Side chain substitutions in a minibinder for a Methylobacterium DUF1643 protein

The target is a DUF1643 domain-containing protein from Methylobacterium, or possibly one domain of it. Its binding site consists mainly of a helix and nearby loops, where many arginines sit among nonpolar side chains and exposed backbone.

Target sequence: MLSAIRGSAAFSACGQHRHRLDRWWSDAPRALVCAANPSRADGIRHDPTVCRLRALLQTRPGLGGYTLVNVEDRIATDPADLRRWLATAEPAELEAARRANLARIRALSEATPLRIVAWGTLVEPDPHRERVVAALSCDGRYDLFAFGLTGEGAPVHPLARGRARVPLGKPLVIWRPREAAPP

The starting design is a helical minibinder of 71 residues: DLDERAYELQDEAQDKLIVYLEADDEESKAALEAALAELREFAAENGFEPQADEVERGARLIHEEWQDMNN

Predicted starting complex, target first:
């Protein structure tokens, strides 16, 4: 169960968007994890965030892997580059990328037993973030978990520093509880 | 204070781990080992052993995964 990790990733035709990344170590179900935006990792190449996610999740019983999605699926290793793209992209291009990403997130969330949010303080509370929350929770049907919360209540990033860092083995916490079902 | 120092040493070890994962050379490995040793020494003197244990375990697990995937 611990020795063979597998990976894949799906990209846009132009290579500027990473739609999803998967890592798995068994046939057990995968958690859905949502971060801010993708960086260097692909189907084979790791980055420190991807490695930390495995460390945080591999001791959790019942999980065989994770699927990583993002609030914005535009690849950027520098937050300034992401902000520049968001500010300068053609509005129709941005809207189309976001709409496709939201649909993908919702479909993946319908199929997973566990939904984890891990974007730290990088994702401002704005209308798009609320649409991502709606997609992840399938309009409030499911709890959204986090590895931990910052002092301000944000869902900590896997590489969070200082007091916000989540040690291995800490139970997941609720970031957004599901809504009560209608009678 | 001692809690803040423990967090600084924790964060230094994480920073060195990230450098070592990407560089994968003897210099960055030695820097990570030195950071972990400093955290361990501080922890032993001041009662932060569970935190140091967890940081060291996490670094080992990540490094093993990195080598398995990048072979």

The binder meets the target mainly through its first and third helices. All structures and effects on binding described here come from a computational prediction, and none from a laboratory measurement. Each step makes one or two substitutions in the template, meaning the best design so far, and is compared with it.

Step 1 changes M to R at position 69, in the binder's tail, where methionine rests against the target's I5, R23 and H46. The variant is inferior by the score. Arginine hydrogen bonds to H46 and the backbone of I5, but it also brings a positive charge close to R23, and that repulsion probably outweighs the new bonds.

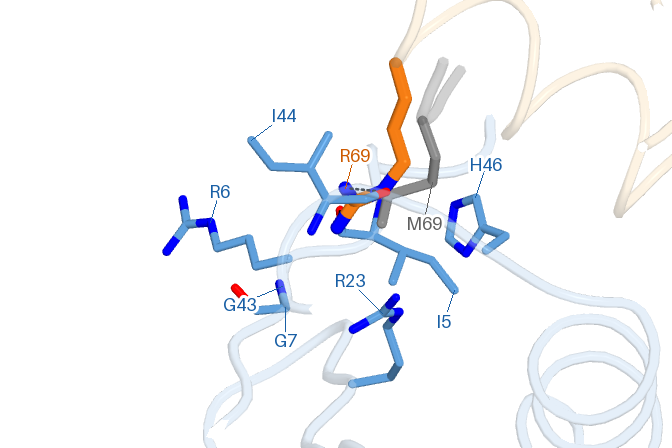
M to R at position 69, with the old side chain gray, the new one orange, and target residues including I5, R23 and H46 blue. The close-ups each come from a single predicted structure, whose polar contacts are dashed; only those that persist from model to model count as bonds in the text.

Step 2 makes two substitutions in the first helix, Q to H at position 10 and D to S at position 15. The glutamine touches the target's R165 and hydrogen bonds to the backbone of G162, while the aspartate forms a salt bridge with R161. Together they are predicted to weaken binding greatly. The binder can no longer be placed reliably. Losing those polar links is a plausible cause, though either change could be responsible.

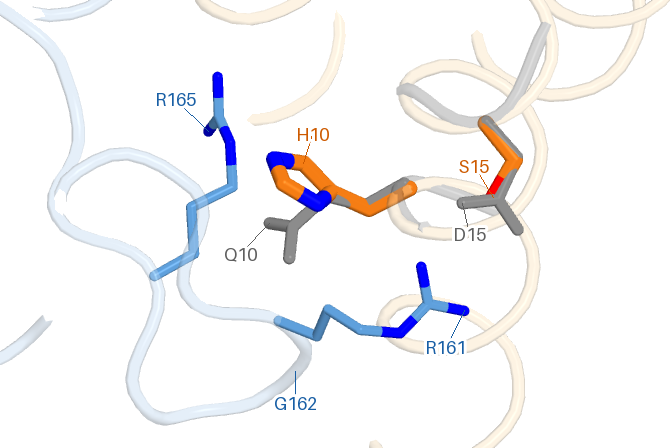
Q to H at position 10 and D to S at position 15, overlaid on the template's pose near target R161, G162 and R165.

Step 3 changes that same glutamine, Q to R at position 10, along with L to I at position 61, where the third helix grazes the target's Q58 and L168. This pair is far inferior by the score, and its position on the target is uncertain. An arginine may be repelled by the target's R161, R163 and R165, but its effect is not isolated.

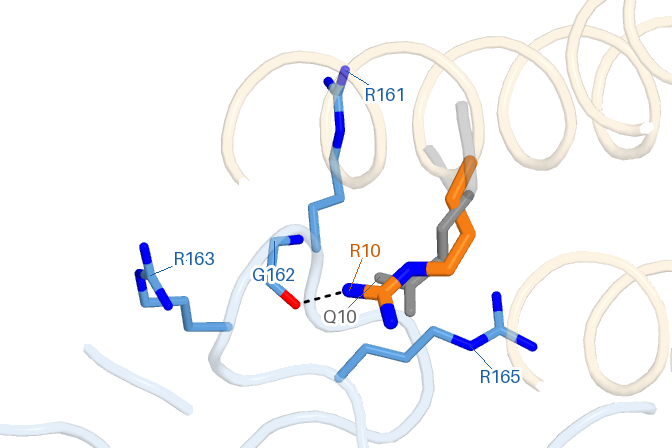
Q to R at position 10, with target R161, G162, R163 and R165.

Step 4 combines D to Q at position 68 with N to A at position 70. The aspartate, at the end of the third helix, has no lasting partner, and the asparagine only brushes the target's I44 and H46. The pair is predicted to strengthen binding, and the variant becomes the template. Binder Q68 hydrogen bonds to the backbone of target L2, and binder E65 now also touches L2, while the alanine makes no consistent contact. Glutamine's longer reach and ability to donate a hydrogen bond may explain the gain, though both changes could contribute.

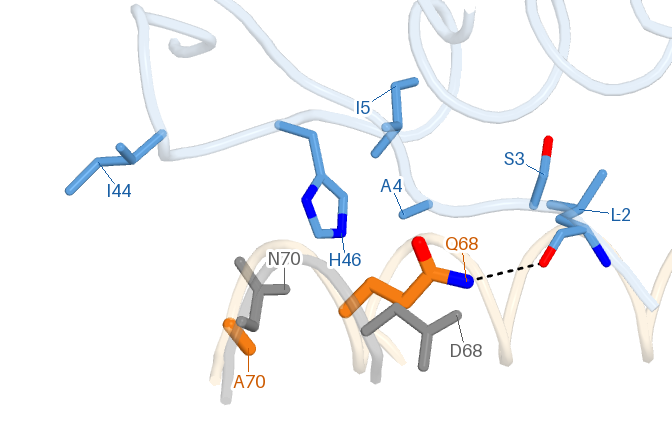
D to Q at position 68 and N to A at position 70, with target L2 through I5, I44 and H46.

Step 5 changes A to L at position 6, which has no regular target contact, and I to M at position 62, which lies against C51 and R52 on the target's helix. The result is far superior by the score, and both substitutions are carried forward. The leucine stays off the interface and the methionine keeps the same partners. Binder Q14 gains packing against target L159, while binder Q10 loses its backbone hydrogen bond. Flexible methionine may fit better than branched isoleucine, but the contacts do not explain so large a gain or divide the credit.

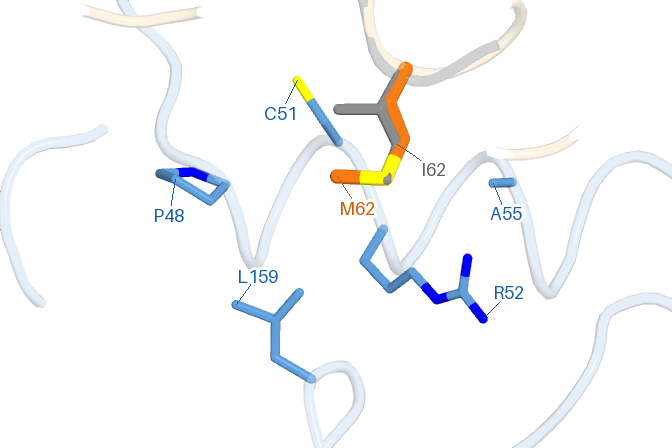
I to M at position 62, with target P48, C51, R52, A55 and L159.

Step 6 changes L to K at position 61, where the template's leucine now leans on the target's L2. This is predicted to weaken binding. Lysine lies against target A55 instead, and the likely cost is trading a nonpolar contact for a positive charge on an already basic surface.

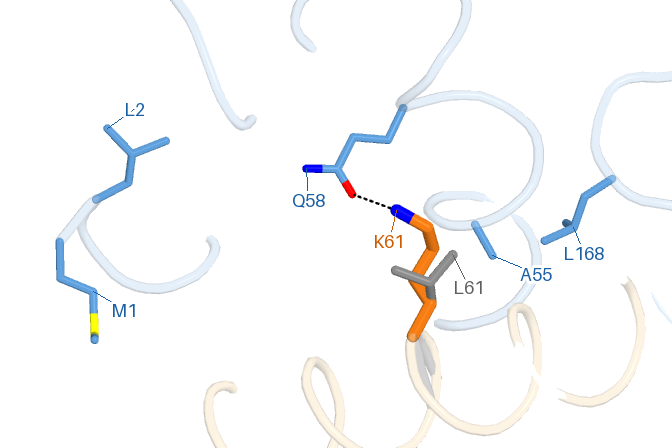
L to K at position 61, with target L2, A55, Q58 and L168.

Step 7 pairs Y to Q at position 7 with M to S at position 62. The tyrosine covers the target's G162 and R163, and the methionine covers C51 and R52. By the score, the variant is far inferior. Glutamine keeps the tyrosine's partners, but serine hardly reaches C51, and binder W66 loses touch with target P48. That points to lost packing around position 62 as the likelier cause.

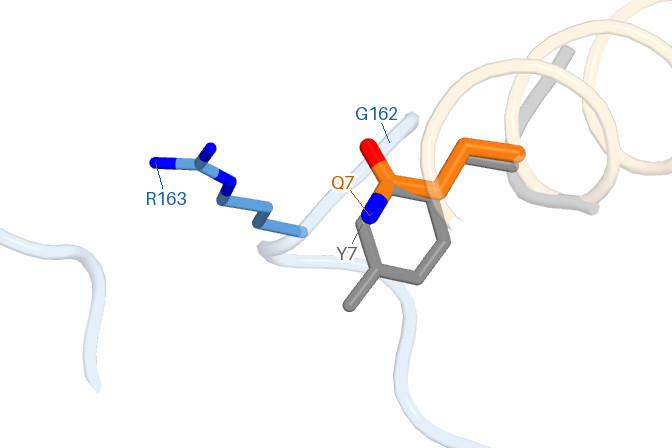
Y to Q at position 7, with target G162 and R163.

Step 8 changes D to H at position 11 and E to D at position 65. The aspartate contacts target R161 and hydrogen bonds to the backbone of G162, while the glutamate lies along target I5, C51 and R54. The prediction is for much weaker binding, with no dependable arrangement of the complex. Both contacting helices are altered at once, so the cause remains unresolved.

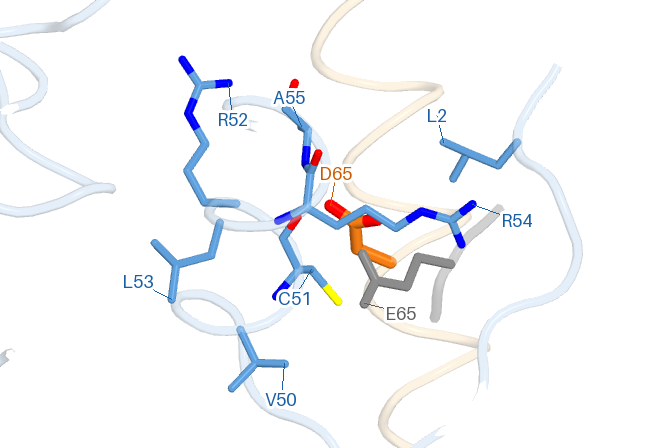
E to D at position 65, overlaid on the template's pose near target L2, C51 and R54.

Step 9 brings E to A at position 54 and M to F at position 69. The glutamate forms a salt bridge with target R165, sits against P167 and L168, and hydrogen bonds to the L168 backbone. The methionine touches target I5, R23, I44 and H46. The combination is inferior by the score. Phenylalanine spreads over more of the target, adding R6, G7, G43 and R45, but alanine only skims L168. Losing the glutamate's interactions may cost more than any benefit from the ring.

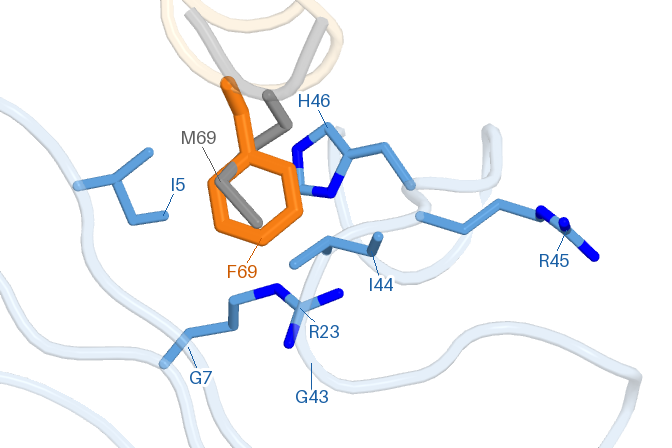
M to F at position 69, with target I5, G7, R23 and G43 through H46.

Step 10 changes Q to Y at position 14 and M to I at position 69. The glutamine touches target L159 and hydrogen bonds to its backbone, and the methionine sits as in the previous step. These substitutions are predicted to weaken binding. Isoleucine keeps the methionine's partners, tyrosine hydrogen bonds to target R52 and R165, and binder E65 gains a salt bridge with target R54. The new links may not make up for leaving L159, though isoleucine's shape could also matter.

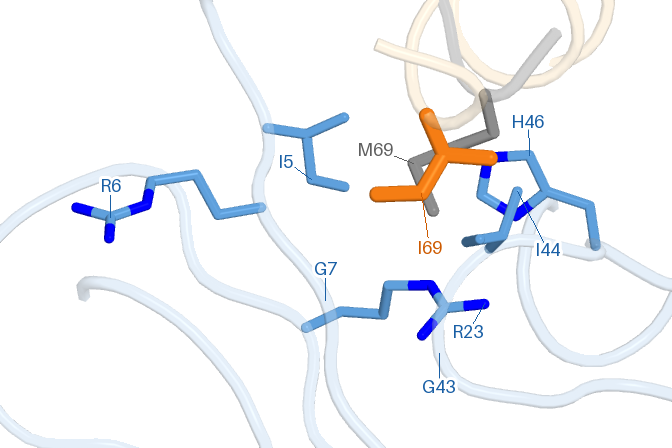
M to I at position 69, with target I5, R23, I44 and H46.

Step 11 couples E to Y at position 54 with N to H at position 71. The glutamate holds target R165, P167 and L168, whereas the terminal asparagine just brushes target H46. The score rates this variant far inferior. Tyrosine rests on R165 and P167 without the salt bridge or backbone bond, and histidine finds no stable partner. Binder D11 gains salt bridges with target R161 and R165, but these apparently cannot replace what the glutamate provides.

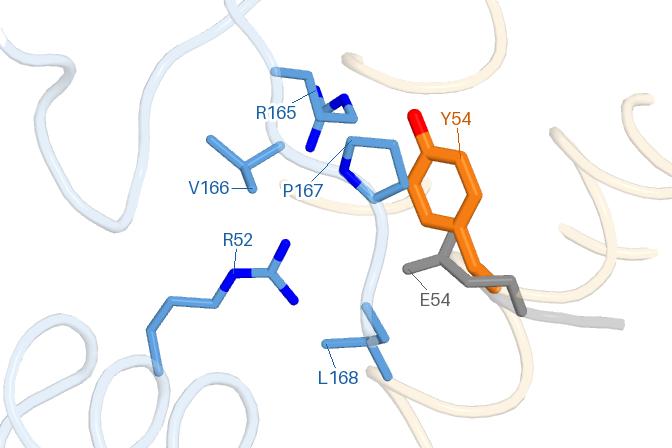
E to Y at position 54, with target R52, R165, P167 and L168.

Step 12 changes E to T at position 65, where glutamate lies along the target's I5, C51 and R54. This is predicted to strengthen binding, and it joins the template. Threonine keeps C51 and R54, hydrogen bonds to R54, and bonds through its own backbone to target H46. Nearby, binder E64 gains contact with target L2, and binder Q68 also bonds to R54. The compact side chain probably lets this part of the helix settle more snugly.

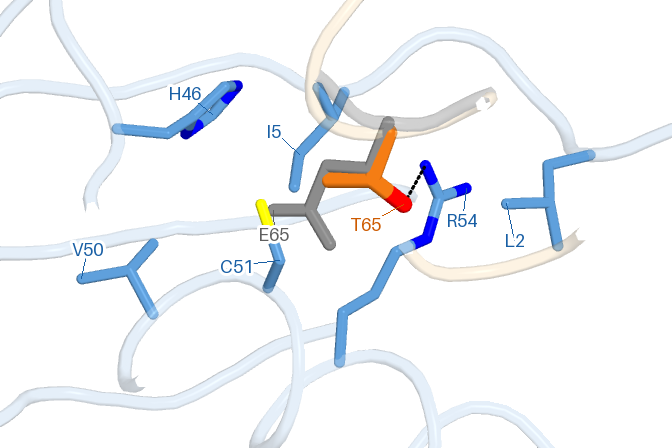
E to T at position 65, with target I5, H46, C51 and R54.

Step 13 changes Y to K at position 7, replacing the ring that covers target G162 and R163. Binding is predicted to weaken sharply, and no trustworthy placement emerges. Repulsion between the lysine and this arginine-rich loop is a reasonable explanation.

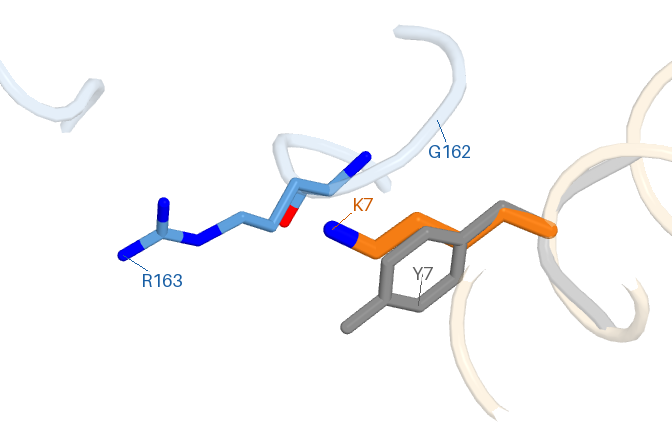
Y to K at position 7, overlaid on the template's pose near target G162 and R163.

Step 14 combines D to Q at position 11 with M to F at position 69. The aspartate engages target R161 and the G162 backbone, and in this template the methionine touches only target I44. The variant is inferior by the score. Phenylalanine adds target I5, R6 and H46, while glutamine stays against R161 but lacks the backbone bond and the negative charge. Those losses may be the cause, although phenylalanine is not tested alone.

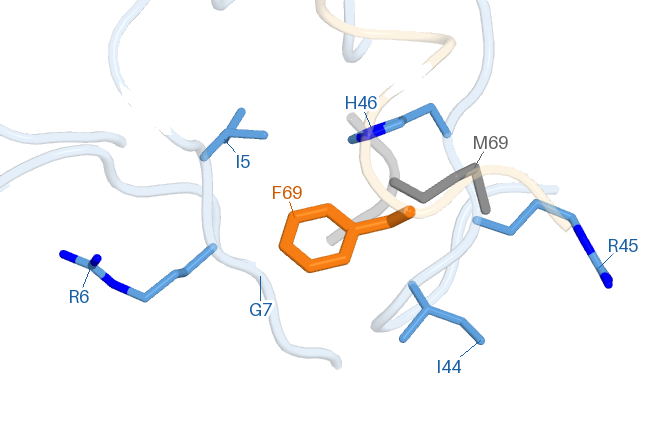
M to F at position 69, with target I5, R6, I44 and H46.

Step 15 changes T to Y at position 65, where threonine engages target H46, C51 and R54. This proves far inferior by the score. Tyrosine lands on target P48 and L159 instead, and binder Q14, L61 and Q68 all lose contacts. The ring seems too bulky for the threonine's place, forcing the binder into a different pose.

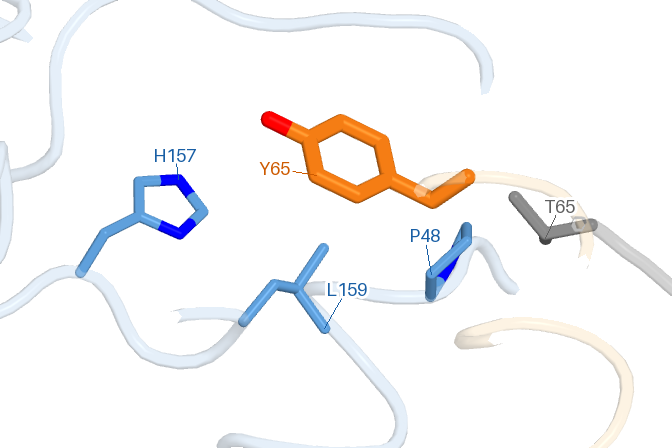
T to Y at position 65, with the template overlaid on the new pose near target P48, H157 and L159.

Step 16 changes Y to E at position 7, again replacing the ring over target G162 and R163. Predicted binding is essentially unchanged, so the template keeps its tyrosine. Glutamate touches the same residues. The ring thus appears dispensable, which supports charge as the trouble with lysine here.

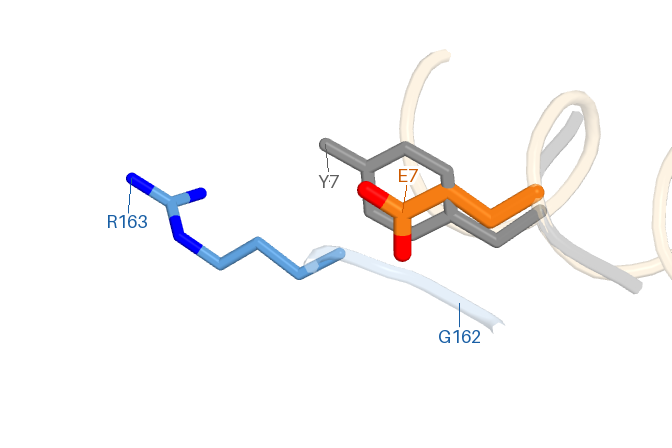
Y to E at position 7, with target G162 and R163.

Step 17 changes E to M at position 64 and W to N at position 66. The glutamate touches target M1 and L2 and bonds to the L2 backbone, while the tryptophan spans target H46, D47, P48 and C51. The variant is about level by the score and is not kept. Methionine retains only L2 and asparagine only C51, but binder L21 now meets target P48, and binder A70 meets target G7. These additions may offset the losses.

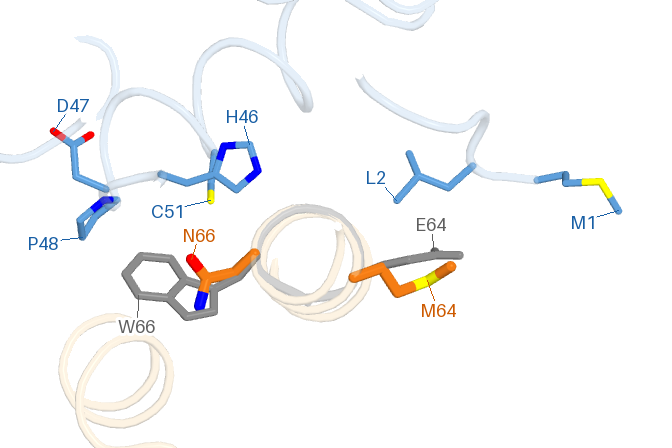
E to M at position 64 and W to N at position 66, with target M1, L2, H46, D47, P48 and C51.

Step 18 changes E to K at position 22, where the first helix forms a salt bridge with target R40. Predicted binding stays about the same, and the template stands. Lysine gives up the bridge and rests against target P48, suggesting that this charge pair matters little or is easily replaced.

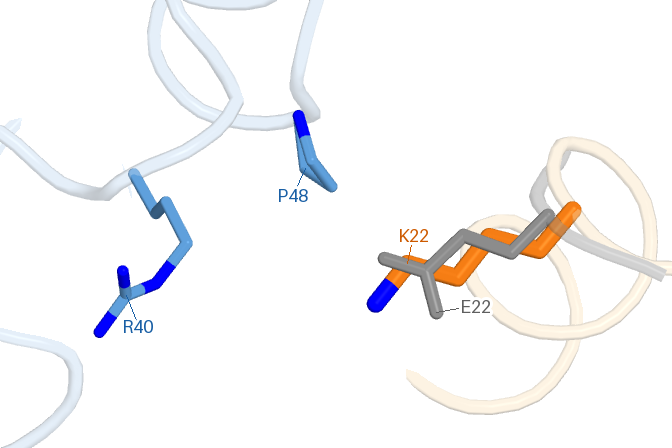
E to K at position 22, with target R40 and P48.

The best design overall is the template from step 12, which is far superior to the start by the score. It carries A to L at position 6, I to M at position 62, E to T at position 65, D to Q at position 68 and N to A at position 70.

Final sequence: DLDERLYELQDEAQDKLIVYLEADDEESKAALEAALAELREFAAENGFEPQADEVERGARLMHETWQQMAN

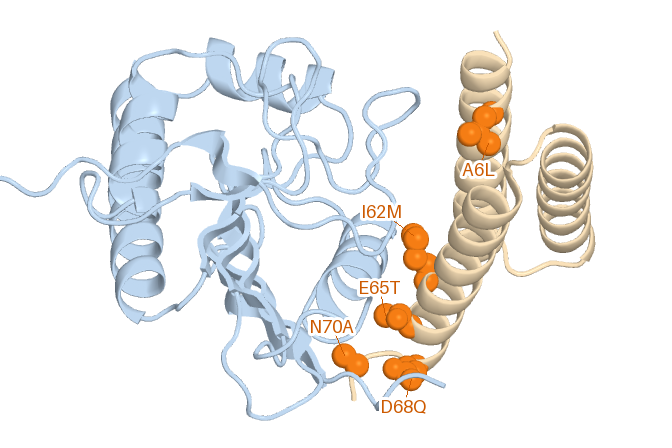
The final complex, with the target pale blue, the binder pale orange, and side chains that differ from the start as orange spheres.

On the binder's third helix, the predictions favor close packing together with hydrogen bonds to the target's backbone. The clearest case is position 65, where small, polar threonine suits target C51 and R54. Paired substitutions also support a flexible nonpolar side chain at 62 against target P48, C51 and R52, glutamine at 68 reaching the backbone of target L2 and I5, and glutamate at 54 linking target R165 and L168. At 61, beside target L2, leucine is preferred to lysine.

On the first helix, the predictions favor keeping the amides and acids of binder Q10, D11, Q14 and D15 against the target loop from L159 to R165, although each is changed only alongside another residue. They disfavor a bulky ring at 65, probably a very small side chain at 62, and positive charge at 7, 61, 69 and possibly 10. There is more freedom at 22, at 64 and 66 when changed together, and at 7, where glutamate serves about as well as tyrosine.